An isoleucine sits on a loop near the end of the target, offering a greasy side chain at a site that also holds a tyrosine and several arginines and lysines. The target is an ATP/GTP-binding protein from Actinomadura, and the binder is a helical miniprotein of 74 residues. Every structure and every shift in binding described here comes from computation, not experiment.

The target sequence is: MGLTDNEAVDAVNGPGGNAPPAQAPPTTLQLVDEALTTKGFPVPVVHTAPNGKTYVRVRTALWVDNFDVVQTEPVSAGDQTVQATAKPVSVRWNMGEDEFTCKSAGSKDGKSCNYTYKQSSARQPGGKYQITATITWNITWTCEGDDCDNAGGDLGERPISSGPTPLVVSEIQTNTGQ

The starting binder is: NLLALLLAAKNYDNYEDYSHFFEALQQLFQARKKEMKKKKGGKLSKEEEEELLDAQYEAMEEFQDAMWELMAQQ

This is the structural model for those sequences.
């Protein structure tokens, strides 16, 4: 056993070892990462029009919720205060049969983001495609104070994906059923 | 007729869920196909069936354009 737990601790600690050791101050980027982690990013929510069912050769409007600026609260440690800002830049859509990118949140009217299916969903599991959308944010940050390693910077892109949204894609029936 | 579908869409509160209007349009075209078959002795030519299908897609696209204009005012 550590026969001299207090003595071993005392011997290791050296002079002034009564208080716990001070932690090294965080770097500016560590503080920025803390701010982003505390804020969190929203999960995109997929929408279509028509909702739940569409047709091959027919345009389907696409849009997402949560295509918004994400800004952290200011976070301070020592003489530095950081704040990060993430601006949404694009949405990557996986429609099952194809993937593509829209440069906007989309809209109910389909003018900024839409898709036209080529194949029905009949051969998909459950007779449905599973749609996902991935918002990409571009993250920048600022720092104020004498302890800042830098006054600001660019952390690049952060993609966040939705869960799957089912969509039935039908064909127009031309068969009379004889 | 397209005017009747546009008037119905204009009064529809949930514009996102308009797939049932496409189903109604499909039923109208199936009824039209049955009437054409009766006039022609029970058969349509391949060209006639393709023309009817193309007309159905045109009507669906015109309805979609009208819906998109209504939704743009939201």

That isoleucine is the target's I172. The binder meets the site mainly with its second and third helices. Replacements are always in the binder, and each variant is made from, and compared with, the best design so far.

F22→T changes a second-helix residue lying against the target's Y55 and V58, and L53→W a third-helix residue touching the target's I172. Should this pair be avoided? Yes, predicted binding drops, and the starting design stays. The variant has no reliable modelled position on the target, so its contacts are unknown. Threonine may offer too little nonpolar surface, or tryptophan too much bulk.

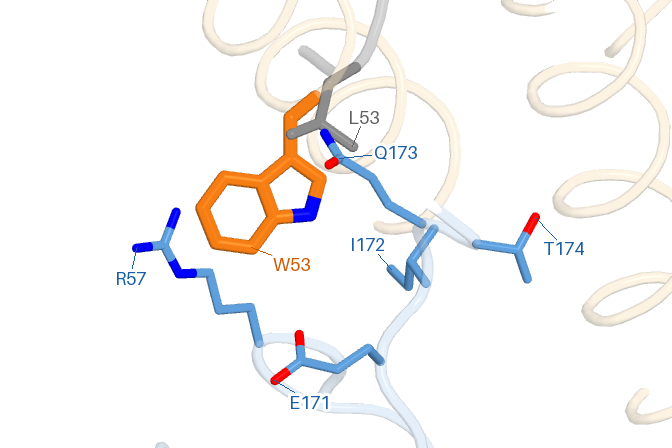
L53→W is shown near the target's R57, I172 and T174, with the old side chain gray, the new one orange and target residues blue. Each close-up shows one of several predicted models, with close polar atoms joined by dashes; the text goes by what most predictions agree on, which may be fewer bonds.

F22→L alone replaces the ring that rests on the target's Y55 and V58. Judge this variant: does binding drop? No, it is predicted to climb sharply, and this becomes the best design so far. Leucine touches the target's P50 and Y55, and the binder's Q26 now reaches Y55 too, although the binder's W68 loses the target's N114. A smaller, still hydrophobic side chain probably lets the helix settle more closely.

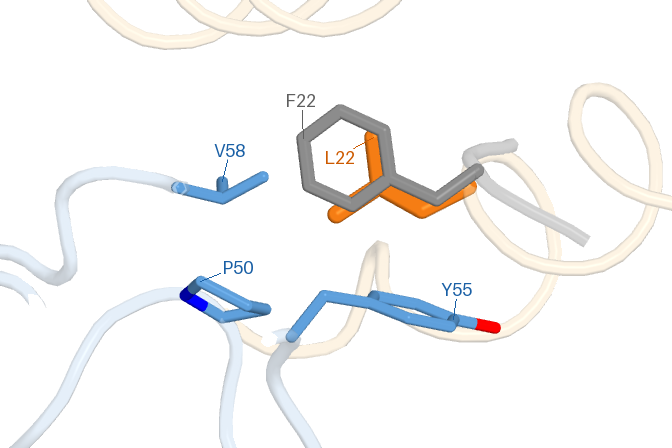
F22→L is shown with the target's P50, Y55 and V58.

N1→G alters the binder's first residue, which has no lasting target contact, and E23→D shortens a second-helix acid paired with the target's K53. Can these be regarded as beneficial for engagement of the target? No, together they are predicted to be very detrimental, and are dropped. No dependable bound structure emerges, so contacts cannot explain the loss or assign it to either replacement.

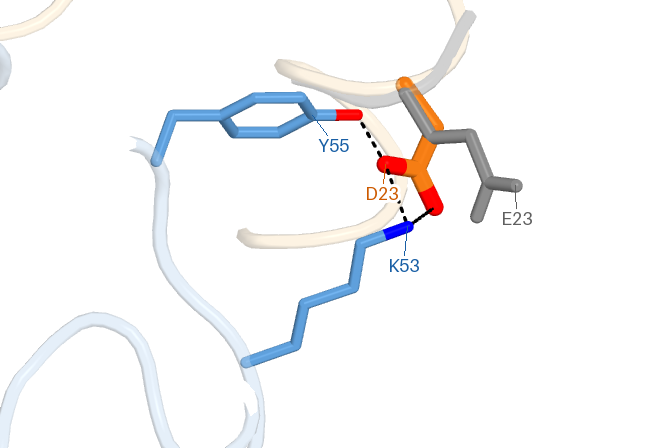
E23→D is shown with the target's K53 and Y55.

F29→Y changes a second-helix residue with no steady target contact, and M71→I a third-helix residue touching the target's A49 and K108. Should they be avoided? As a pair, yes: computed binding falls, and neither is kept. Y29 reaches the target's I172 and Q173, while I71 touches K108 and D109 but not A49. The binder's E61 also loses its salt bridge to the target's R59. Branched isoleucine may lack methionine's reach, though its effect is not isolated.

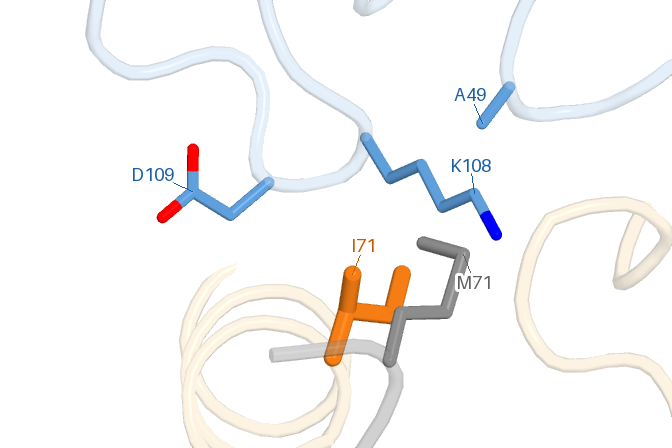
M71→I is shown with the target's A49, K108 and D109.

E23→D shortens the partner of the target's K53, this time alongside Q56→G, which removes a third-helix side chain resting on the target's I172. Judge the variant: does binding drop? No, predicted binding climbs, and both replacements are carried forward. D23 keeps the salt bridge and adds a hydrogen bond to the target's Y55. G56 hardly reaches I172, but the binder's F29 now packs there, and its Y57 and Q26 hydrogen-bond to the target backbone at I172 and Q173, respectively. Glycine may make room for these neighbours, but the credit belongs to the pair.

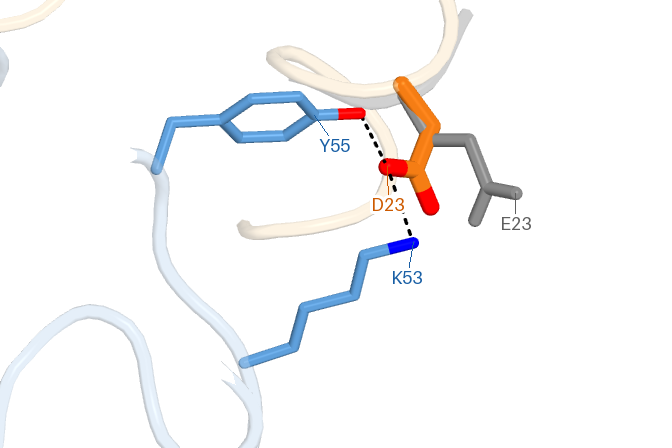
E23→D is shown beside the target's K53 and Y55.

L22→K puts a charge where leucine meets the target's Y55, and A72→D puts one where a third-helix alanine meets the target's D109. Can this be regarded as beneficial? No, it is predicted to be severely detrimental, and is discarded. The model finds no trustworthy binding position. Burying a lysine could be costly, as could bringing two acids together.

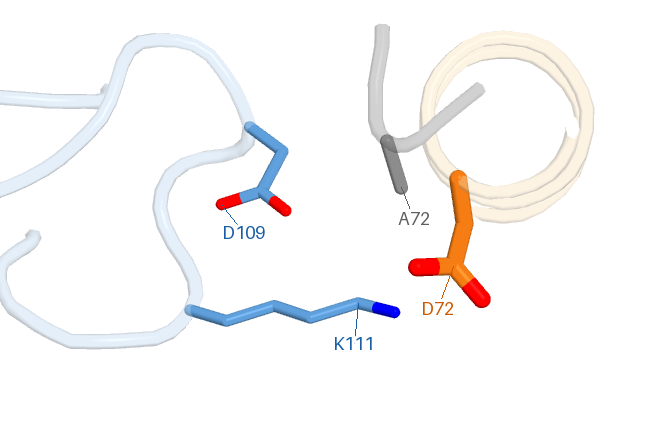
A72→D, laid onto the earlier design's pose, is shown with the target's D109 and K111.

G42→L changes a loop residue without steady target contact. Y57→L replaces a third-helix tyrosine that touches the target's V56, R57 and I172 and hydrogen-bonds to the I172 backbone. Should the pair be avoided? Yes, predicted binding drops steeply, so neither stays. L57 still touches R57 and I172 but loses V56 and the hydrogen bond, and the binder's D54 loses its salt bridge to the target's R57. Tyrosine's reach and hydroxyl are probably missed, although L42, still out of contact, could strain its loop.

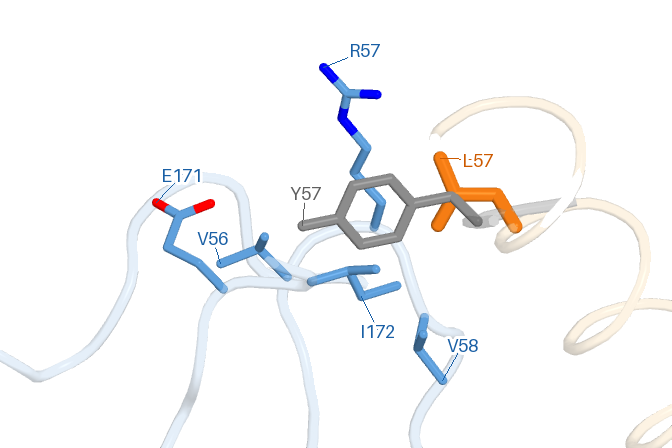
Y57→L is shown with the target's V56, R57 and I172.

F29→M replaces the ring that now lies on the target's I172. Judge this variant: does binding drop? Yes, it drops in the prediction, and phenylalanine stays. Methionine also touches I172, so the contacts alone do not explain the loss. A rigid ring may cover that side chain better than a flexible chain does.

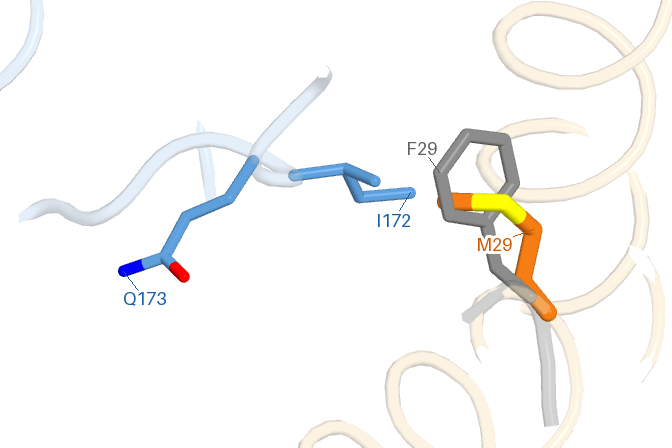
F29→M is shown with the target's I172 and Q173.

L22→M changes the residue on the target's Y55, and Q64→A trims a third-helix glutamine that touches the target's V58 and hydrogen-bonds to its R59 backbone. Can they be regarded as beneficial? No, together they are predicted to be inconsequential, and are not adopted. M22 keeps the Y55 contact, while A64 only grazes V58 and R59. Unless the effects cancel, methionine can stand in for leucine and the glutamine's hydrogen bond is dispensable.

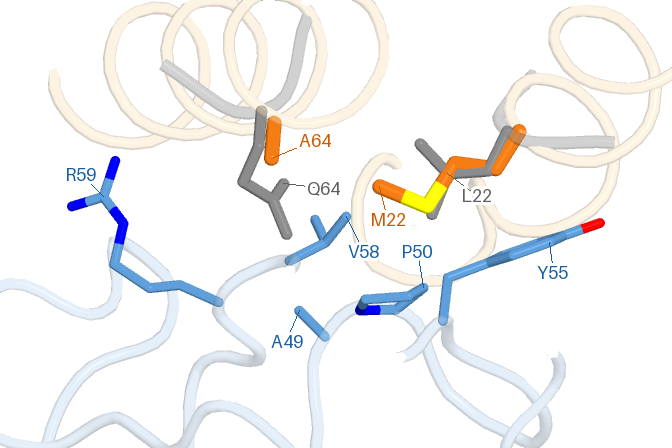
Q64→A and L22→M are shown with the target's Y55, V58 and R59.

K43→I changes a loop lysine that makes no persistent contact with the target. Should it be avoided? Not necessarily; it is neutral in the prediction, and the best design so far stands. Isoleucine makes no persistent contact either, so the added hydrophobic surface presumably has nothing to work on.

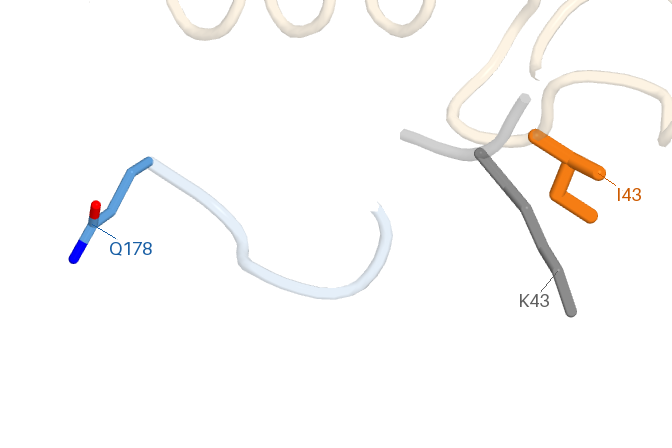
K43→I is shown with the target's Q178.

A72→D, now by itself, replaces the alanine against the target's D109. Judge the variant: does binding drop? No, computed binding holds steady, and alanine is retained. The aspartate sits near D109's like charge but forms a salt bridge with the target's K111, and the two may offset each other. This points to L22→K as the likely cause of the earlier pair's large loss.

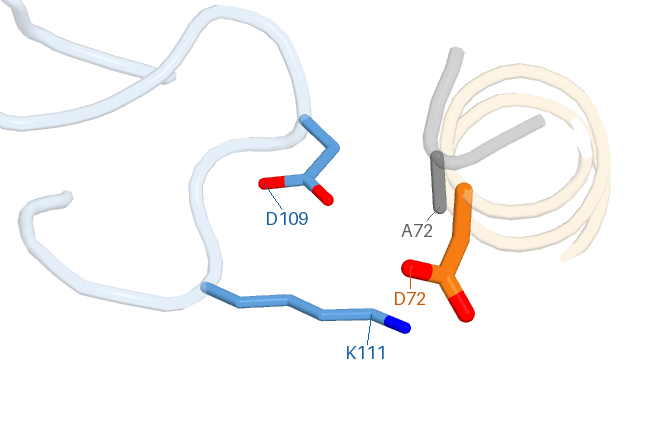
A72→D is shown with the target's D109 and K111.

E61→A removes a third-helix glutamate that forms both a salt bridge and a backbone hydrogen bond with the target's R59. Can it be regarded as beneficial? No, its predicted effect is inconsequential, and it is not kept. Alanine scarcely reaches R59, while the binder's Q64 now packs against that arginine. The lost bonds may be worth little where water competes for them.

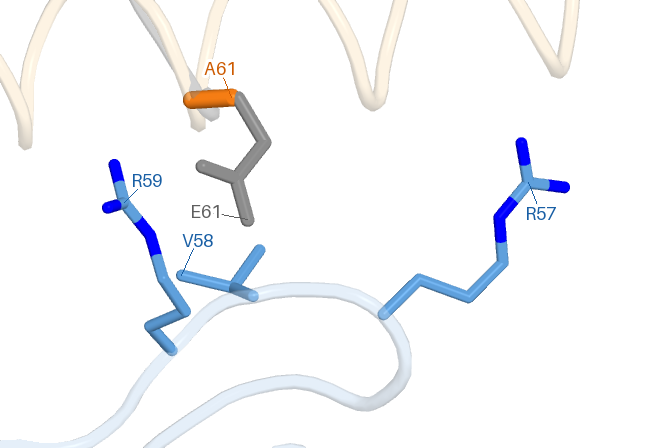
E61→A is shown with the target's R57, V58 and R59.

E61→Y replaces the same partner of the target's R59, and W68→F shrinks a third-helix tryptophan spanning the target's R59, A61, D109, G110 and N114. Should these be avoided? Yes, modelled binding falls, and both are dropped. Y61 finds no steady contact, and F68 loses G110 and N114. Since the glutamate appears dispensable, the smaller ring is a plausible cause, though tyrosine's bulk could also contribute.

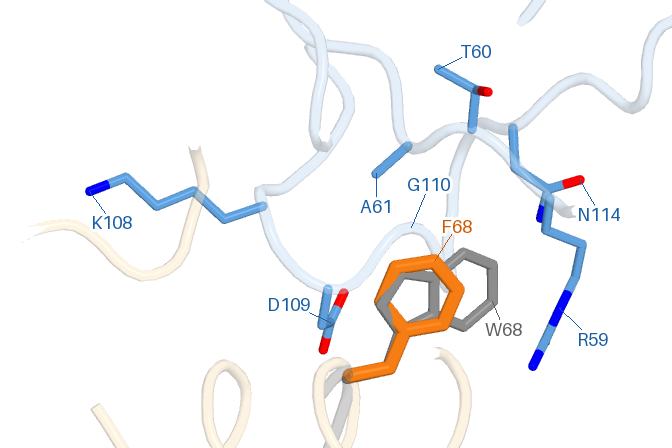
W68→F is shown with the target's R59, A61, D109, G110 and N114.

D17→L changes a loop acid that brushes the target's N51, and K37→R a second-helix lysine that brushes the target's N175 and Q178. Judge this variant: does binding drop? Yes, it is predicted to drop greatly, and the variant is set aside. Neither new residue holds a contact. The binder's Y15 gains the target's A49 and W63, while its M71 loses the target's K108. These shifts hardly explain so large a loss, but aspartate may help start the second helix.

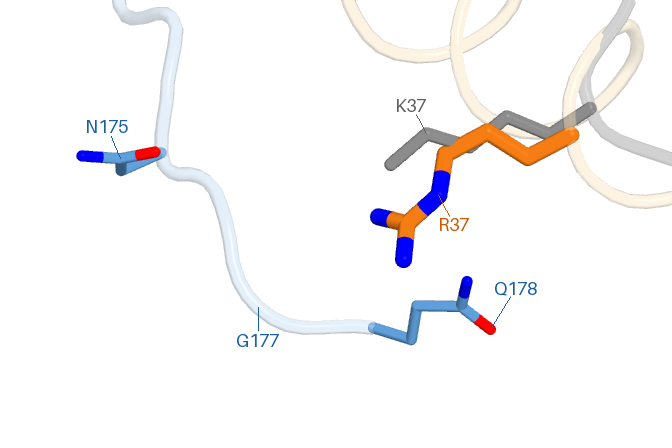
K37→R is shown with the target's N175, G177 and Q178.

Q26→F replaces a second-helix glutamine that touches the target's Y55 and I172 and hydrogen-bonds to Y55 and the Q173 backbone. K33→R, in the same helix, changes a lysine grazing the target's T174 and N175. Can they be regarded as beneficial? No, they are predicted to be strongly detrimental, and neither is kept. R33 rests on T174, and F26 still touches Y55 and I172 but cannot make either hydrogen bond. Leaving those polar groups without a partner is a likely cost, though not an isolated one.

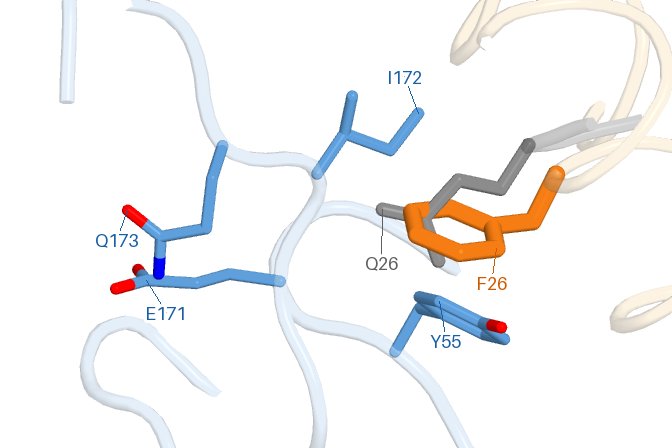
Q26→F is shown with the target's Y55, I172 and Q173.

E69→D shortens a third-helix acid that forms a salt bridge with the target's K111. Should it be avoided? Not necessarily; predicted binding is about the same, and glutamate remains. Aspartate only just reaches K111, while the binder's E16 gains contact with the target's A49. This peripheral salt bridge seems to contribute little.

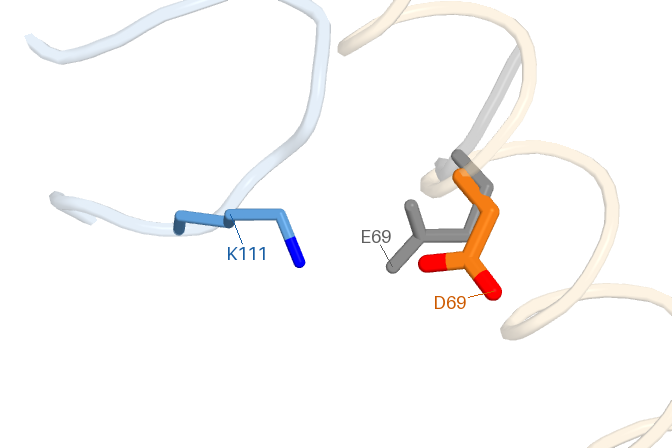
E69→D is shown with the target's K111.

F29→Y adds a hydroxyl to the ring on the target's I172, and Q64→K replaces the glutamine that touches the target's V58 and bonds to its R59 backbone. Judge the variant: does binding drop? No, it climbs in the prediction, and both replacements are kept. Y29 stays on I172, and K64 lies along V58 and R59 despite sharing the arginine's charge. Lysine's long hydrocarbon stem may pack well, with nearby binder acids easing the repulsion, but neither replacement can be credited alone.

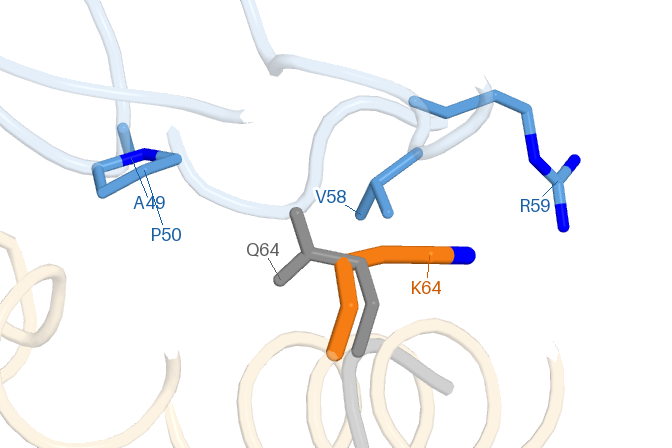
Q64→K is shown with the target's A49, P50, V58 and R59.

This variant is the best design overall, carrying F22→L, E23→D, F29→Y, Q56→G and Q64→K. Its interface is modelled with confidence, and it is predicted to bind far better than the starting design.

Its sequence is: NLLALLLAAKNYDNYEDYSHFLDALQQLYQARKKEMKKKKGGKLSKEEEEELLDAGYEAMEEFKDAMWELMAQQ

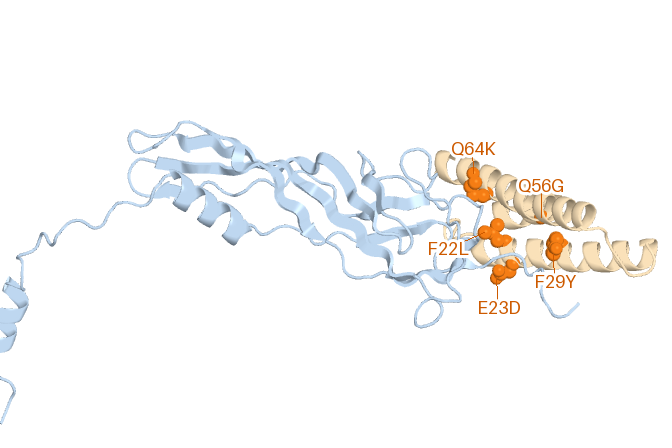
The final complex shows the target in pale blue and the binder in pale orange, with side chains that differ from the start as orange spheres.

The predictions favor a binder that covers the target's Y55 and I172 while hydrogen-bonding to the backbone beside that isoleucine. The clearest preference is at binder position 22, against Y55: leucine does much better than phenylalanine, methionine appears tolerable, and lysine is best avoided. Around I172, they favor an aromatic ring over methionine at binder position 29. They also favor keeping the binder's Q26 and Y57, which both pack and hydrogen-bond, and its W68, which spans the patch from the target's R59 to N114, although each was replaced only as part of a pair.

Binder D23, facing the target's K53 and Y55, is favored together with G56, and binder K64, along the target's V58 and R59, together with Y29. The salt bridges from binder positions 61 and 69, and an added one from 72, make little predicted difference. Above all, the predictions argue against putting charge into the nonpolar contact with Y55, or trading side chains that both pack and hydrogen-bond near I172 for purely greasy ones.